# A minibinder against an IS200-like transposase domain

The binder covers a surface made of β-strands and a neighbouring helix, rich in histidines and hydrophobic side chains. It belongs to a transposase IS200-like domain-containing protein from Pseudomonadota. All structures here are computed, as are the binding effects judged from them; nothing is measured.

Target sequence: MPRRPRVLLSEYPLHIVQRGINREPCFFAEEDYHCYLHWLEEAAQSCGCAIHAYVLMTNHVHLLLTPSESGTPARLMQSLGRRYVQYVNRF

Starting binder, 67 residues: MLFKFKKASFEEVLEVLAQLLVEARRRGDKPFEEAVEEMIEEIRDELAERGEDEKVIADARAYAASQ

Predicted complex (target, then binder):
């Protein structure tokens, strides 16, 4: 049984890894972590995902979350990524 | 909305994740148990490459039931 056919179903916990582009750091200063976590909280609420744990490394992010009934972790990651990239680019 | 920002050592992160794993096993929450085990394995691999005393910025804490 190599995988579960319901891996993307709601209420199934997920471990998500997000890496920086071209092995560049995702975070440059402590304020960047605070901003990321702020938008993570907002995106989790908006996309119906419960966050259980996170680990923010300089060039990696690990999230442990469970989508609720209509939650979509892909939307969460897309929304969060867009906001954080705009913040890092300042424009 | 504010998060408490925490710095944590490699051992502290793995210890919190291990506690999540223990609780998931006690509740018989197999899907959550499997997700936590995967996270632990990947974090160990990544941190071994980076070195344990390098900055790890984490709040891998607060066990929530699998809901």
């Amino acid at each position: 049984m190599p995988r579960r056919p319901r891996v993307l179903l709601s209420e199934y916990p997920l471990h998500i890894v997000q890496r920086g582009i071209n092995r560049e750091p995702c975070f440059f200063a402590e304020e960047d972590y605070h901003c990321y976590l702020h938008w993570l909280e907002e995106a989790a609420q908006s996309c119906g995902c419960a966050i259980h744990a996170y680990v923010l490394m300089t060039n990696h992010v690990h999230l442990l979350l469970t989508p609720s009934e209509s939650g979509t972790p892909a939307r969460l990651m897309q929304s969060l990524g867009r906001r954080y990239v705009q913040y890092v680019n300042r424009f | 909305m504010l998060f408490k920002f925490k710095k944590a050592s490699f051992e502290e992160v793995l210890e919190v994740l291990a506690q999540l794993l223990v609780e998931a096993r006690r509740r018989g929450d197999k899907p959550f148990e499997e997700a936590v085990e995967e996270m632990i394995e990947e974090i160990r691999d990544e941190l071994a490459e980076r070195g344990e005393d390098e900055k790890v910025i984490a709040d891998a804490r607060a066990y929530a039931a699998s809901q």

Mutations are always in the binder. Each design is compared with the parent sequence, the best one up to that point.

## The N-terminal loop and second helix

Would F3M+L17M+Q67L leave the binder holding the target any differently? F3 rests on target L37 and E41, L17 grazes target A53, and Q67 has no lasting contact.

Result: Yes, more weakly by prediction, so the starting sequence stays. The binder shifts, M3 meets target A53 instead, and F5 leaves target H34. M17 and L67 have no stable partners. The loop's loosened hold on the target helix may explain the loss.

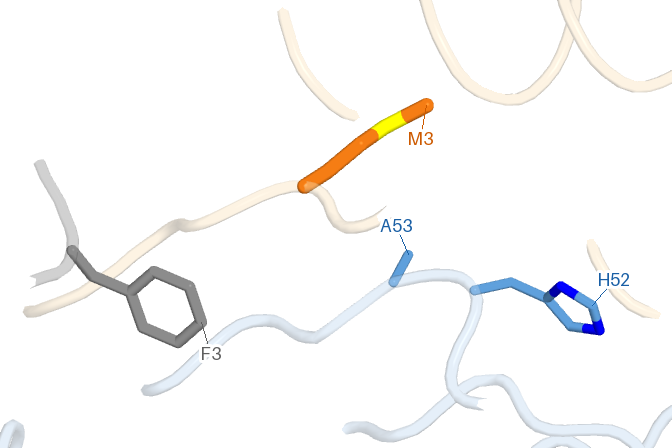
F3M near target H52 and A53, with the old binder laid onto the new pose (old side chain gray, new orange, target residues blue). The close-ups each come from a single predicted structure, whose polar contacts are dashed; only those that persist from model to model count as bonds in the text.

How does E34Y+E46M affect affinity? E34 skims target Y12, while E46 lies against target M57, H60 and H62, hydrogen-bonding to the last.

Result: Predicted affinity decreases, and the parent stands. Y34 finds no partner. M46 keeps all three neighbours but lacks the hydrogen bond, so a polar group may suit these histidines better, though either mutation could be responsible.

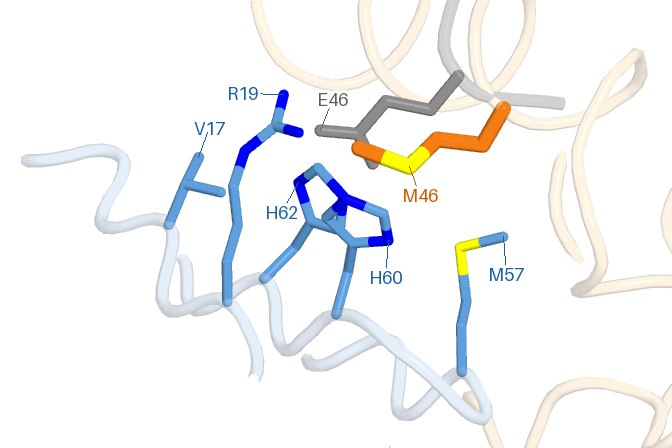
E46M with target M57, H60 and H62.

What does F3L+E42D+D59N+A62G mean for binding? F3 sits on target L37 and E41, and E42 on H15. D59 brushes target A53 and Y54, and A62 brushes H52.

Result: Predicted binding is enhanced, making this the parent. L3 nestles among target L40, E41, I51 and Y54, D42 adds target H62, and N59 settles on Y54. G62 remains marginal, and E46 loses target H62. Branched leucine plausibly fits the hydrophobic patch between helix and sheet, but its share is not isolated.

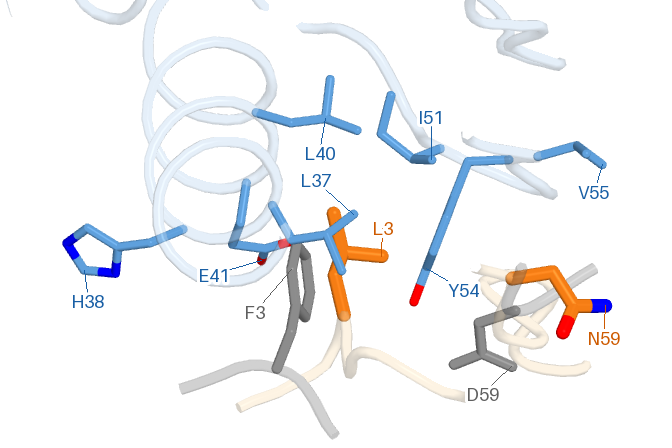
F3L and D59N with target L40, E41, I51 and Y54.

Would M39S+Y63H help or hurt? M39 lies across target H15, V55 and H62, and Y63 makes a backbone hydrogen bond with target H52.

Result: It is predicted to hurt badly and is dropped. No reliable pose emerges, so new contacts cannot be read. Small, polar serine probably cannot cover the sheet as methionine does, although Y63H may contribute.

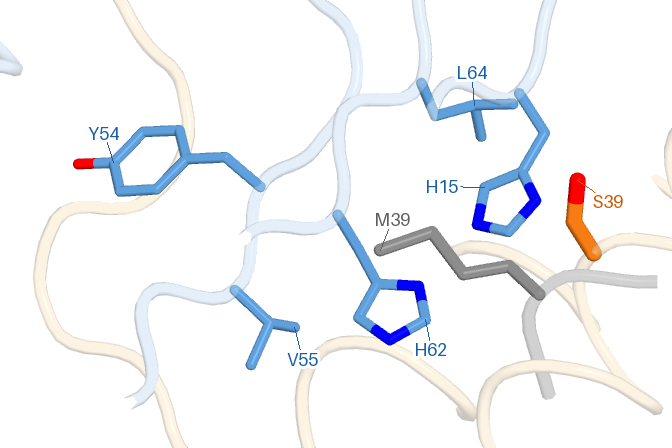
M39S with target H15, V55 and H62.

## The binder's second strand and its surroundings

Would M1Q+I57V change how tightly the binder holds? M1 has no persistent contact, and I57 only grazes target V55 and L56.

Result: Yes, the predicted hold is tighter, and both mutations are kept. V57 fits against target Y33 and L56 and makes a backbone hydrogen bond with L56, while Q1 just reaches target E41. Losing one carbon may let the binder strand come close enough to pair with the target's.

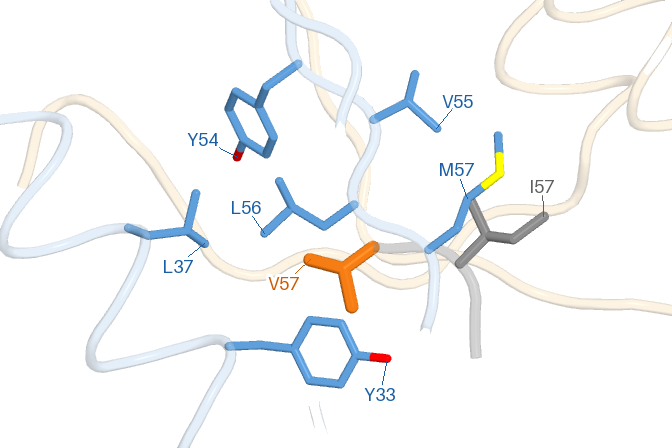
I57V with target Y33, V55 and L56.

What does I43L+K55R do to affinity? I43 contacts target V55 and H62, whereas K55 has no regular partner.

Result: Computed affinity falls, and the parent is retained. L43 adds target M57, and R55 skims target Y33, L56, M57 and T58. The hydrogen bond from E46 to target H62 returns and V13 gains V55, but D42 leaves H62 and R50 loses its bond to target N59. These mixed changes offer no clear cause.

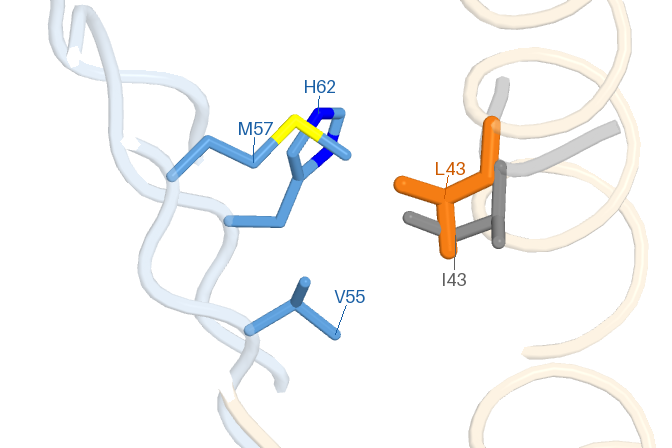
I43L with target V55, M57 and H62.

What is the binding consequence of L20N+E52D? L20 is just within reach of target L64, and E52 makes no sustained contact.

Result: Modelled binding improves, giving a new parent. Neither new residue keeps a target contact, yet F5 gains target L37 and R61 gains H52. Any benefit is presumably indirect.

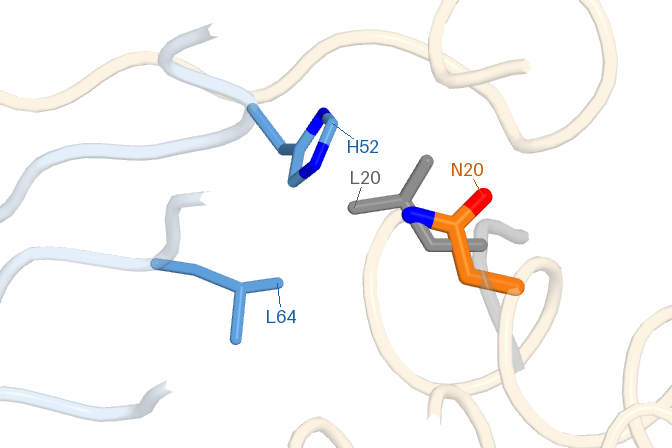
L20N near target H52 and L64.

Would K4V+I43L+L47K help or hurt? The backbone of K4 hydrogen-bonds to target Y54, I43 rests on target V55 and H62, and L47 has no steady partner.

Result: It helps in the prediction, and all three carry forward. V4 and L43 preserve the old contacts, K47 adds none, and F5 loses target L37, so contacts do not explain the gain. Since I43L is tolerated here, K55R becomes the likelier cause of the earlier loss.

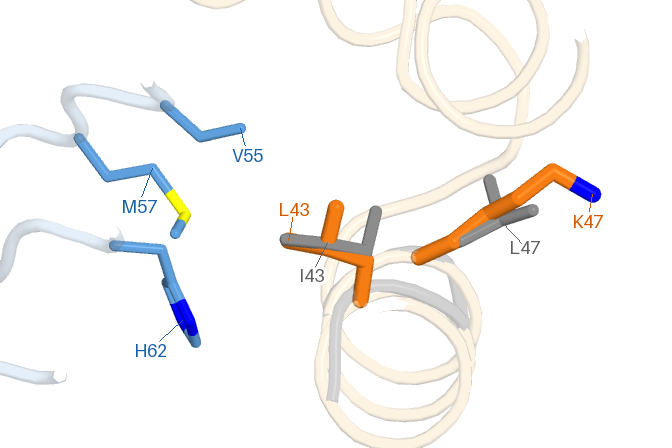
I43L and L47K near target V55, M57 and H62.

Would F32L+V56I+V57I+R61F alter binding strength? F32 covers target P13 and H52, and V56 touches M57. V57 contacts target Y33 and L56, and R61 contacts H52; their backbones bond to L56 and H52, respectively.

Result: Yes, predicted binding is far weaker, and the design is discarded. L32 keeps its partners, but I56 loses contact, I57 only brushes target L56, and F61 only brushes Y54. Both backbone bonds vanish, and L2 leaves target I51 and H52. Isoleucine at 57 again coincides with poor strand pairing.

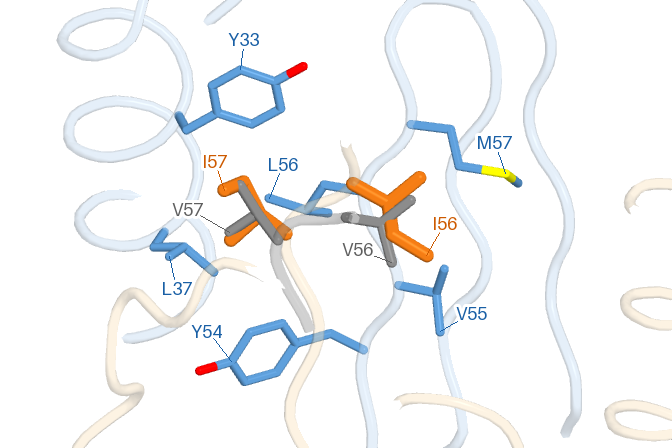
V57I and V56I with target Y33, L56 and M57.

## The target's helix and sheet face

How does affinity respond to F5T+P31D+E38Y+S66N? F5 lies on target E30, Y33 and H34, P31 on Y12 and P13, and E38 on H15. S66 hydrogen-bonds to target H52.

Result: Predicted affinity drops sharply, so the parent remains. T5 keeps only target H34, now with a hydrogen bond. D31 retains its neighbours, Y38 barely reaches target H15, and N66 and L2 lose their contacts. A new salt bridge from K7 to target E30 does not compensate. Losing the ring's broad cover of the helix is one likely cost.

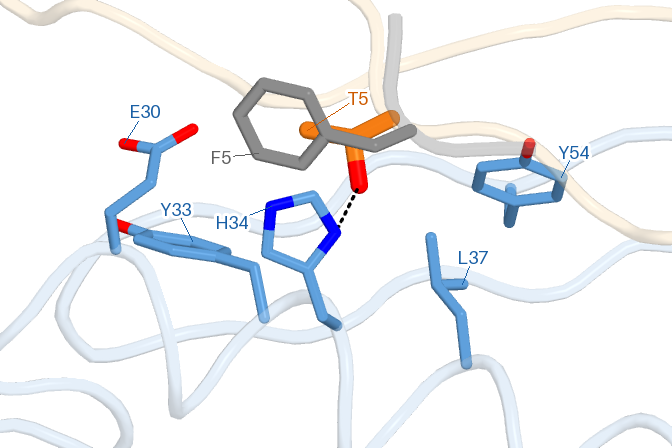
F5T with target E30, Y33 and H34.

What follows for binding from P31Y+M39N+E46Y? P31 sits on target Y12 and P13, and M39 on H15, A53 and H62. E46 touches target M57 and hydrogen-bonds to H60.

Result: Predicted binding is greatly reduced, with no dependable pose, and nothing is kept. Both designs with a short polar residue at 39 behave this way, suggesting a need for hydrophobic bulk, though the two tyrosines could also interfere.

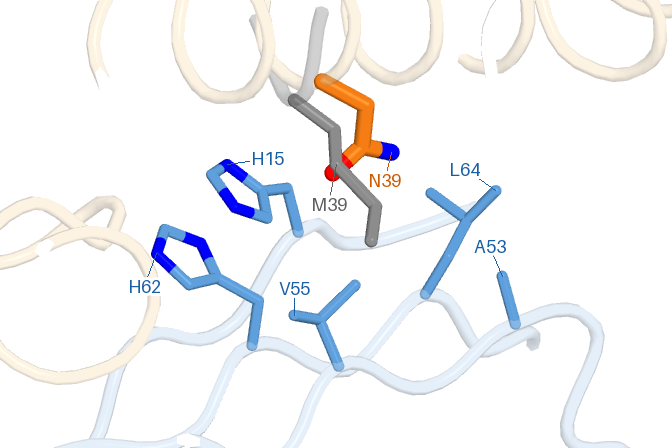
M39N with target H15, A53 and H62, the variant laid onto the earlier design's pose.

Would F5Y+L43Y+S66N help or hurt? F5 contacts target E30, Y33 and H34, L43 contacts V55 and H62, and S66 hydrogen-bonds to target H52.

Result: It hurts considerably in the model and is set aside. Y5 keeps its partners and adds target L37, while Y43 trades target H62 for M57. N66 again has no contact, and L2 again detaches. Crowding at 43 or the missing serine bond seems likelier than a problem at 5.

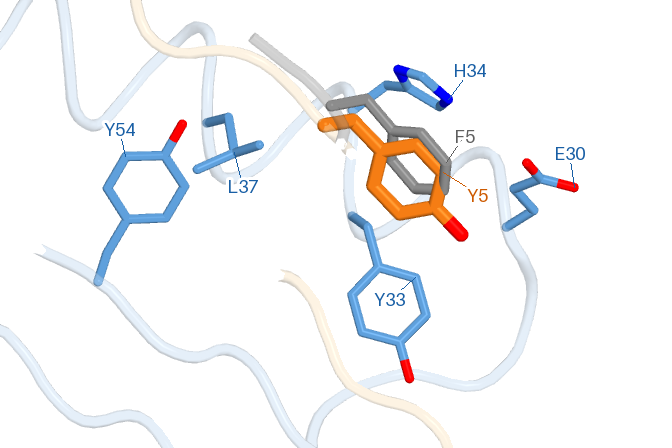
F5Y with target E30, Y33, H34 and L37.

## The edge of the target's sheet

Would L2F+R50I make the binder hold any differently? L2 lies on target I51 and H52, while R50 touches target M57 and hydrogen-bonds to N59.

Result: No, predicted binding is essentially unchanged, and the parent stays. F2 extends to target A53 and Y54, with a backbone hydrogen bond to Y54. I50 loses arginine's bond and only grazes target M57. Gain and loss may cancel.

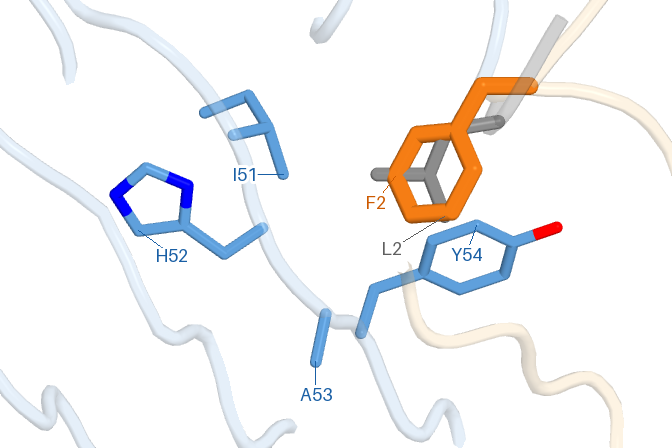
L2F with target I51, H52, A53 and Y54.

What is the effect of E38G+V57A+N59F on affinity? E38 contacts target H15, V57 contacts Y33 and L56, and N59 contacts Y54. Their backbones pair V57 with target L56 and N59 with Y54.

Result: Computed affinity falls steeply, and the design is dropped. A57 and F59 keep those contacts and bonds, but G38 scarcely touches target H15, and L2 and V56 lose their partners. Glycine may loosen the helix and alanine fill less space; intact pairing alone seems insufficient.

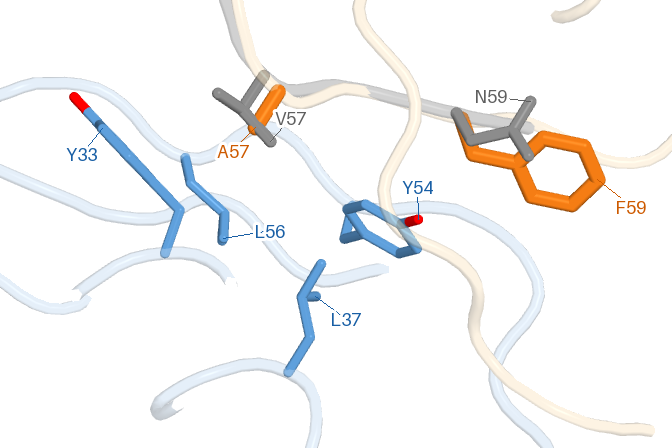
V57A and N59F with target Y33, Y54 and L56.

How does binding fare with A58R+A60I? A58 rests on target V55, and A60 on target A53.

Result: Predicted binding is much reduced, so the parent holds. R58 contacts target Y54 instead, and I60 stays on A53. L2 loses target I51 and H52, and R50 loses M57, despite gains elsewhere. Larger side chains probably disturb the close fit against the sheet.

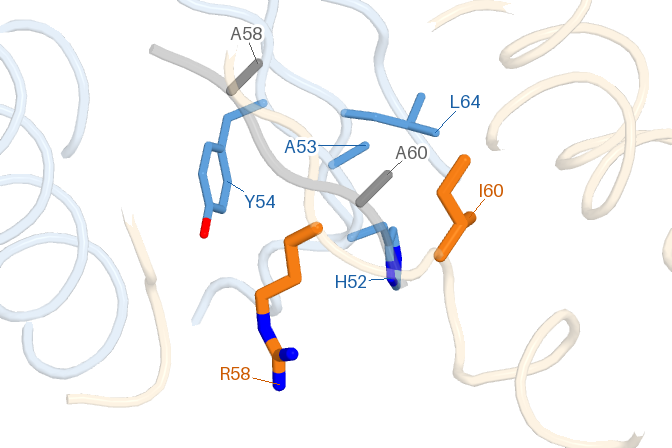
A60I and A58R with target A53 and Y54, the old binder laid onto the new pose.

Would L2D+F32L+V57L help or hurt? L2 contacts target I51 and H52, and F32 contacts P13 and H52. V57 touches target Y33 and pairs with L56.

Result: It is predicted to hurt greatly and is not kept. D2 gives up leucine's contacts and sits near target E41, where like charges should repel. L32 adds target L64, but L57 keeps only Y33 and loses the backbone bond, consistent with limited room at 57.

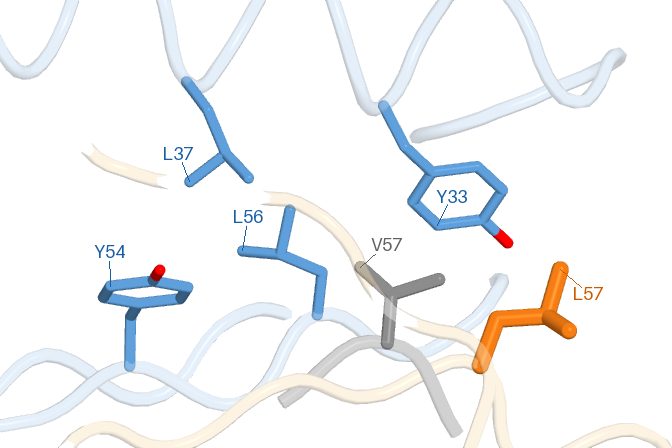
V57L with target Y33 and L56.

## The whole interface

The best design is the one made by K4V+I43L+L47K, which also inherits F3L+E42D+D59N+A62G, M1Q+I57V and L20N+E52D. Its predicted binding is far better than the start's, with a confidently modelled interface.

Final sequence: QLLVFKKASFEEVLEVLAQNLVEARRRGDKPFEEAVEEMIEDLRDEKAERGDDEKVVANARGYAASQ

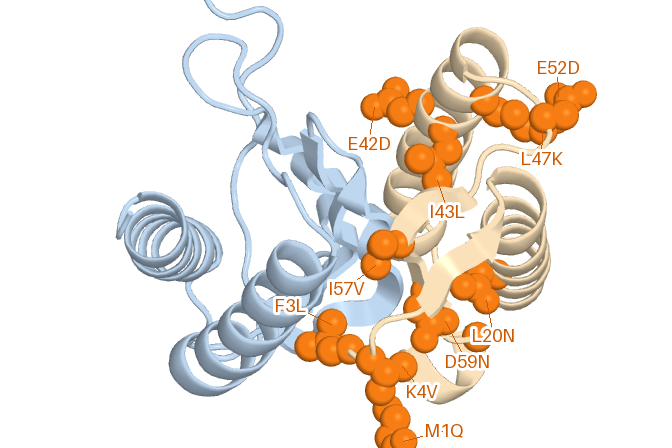
The final complex, with the target pale blue, the binder pale orange, and side chains that differ from the start as orange spheres.

Because mutations came in groups, preferences at single positions are inferences. The predictions favor a binder strand whose backbone at 57, 59 and 61 pairs with target L56, Y54 and H52, with valine at 57 and small residues at 58 and 60. In the N-terminal loop they favor a hydrophobic residue at 2 against target I51 and H52, leucine at 3 between helix and sheet, and an aromatic ring at 5 over target Y33 and H34.

Across the sheet face, they favor methionine at 39 and leucine or isoleucine at 43, bordered by acidic residues at 38, 42 and 46 beside the target's histidines, with serine at 66 bonding to target H52. They disfavor short polar residues at 39, extra bulk at 57, 58 or 60, and negative charge near target E41.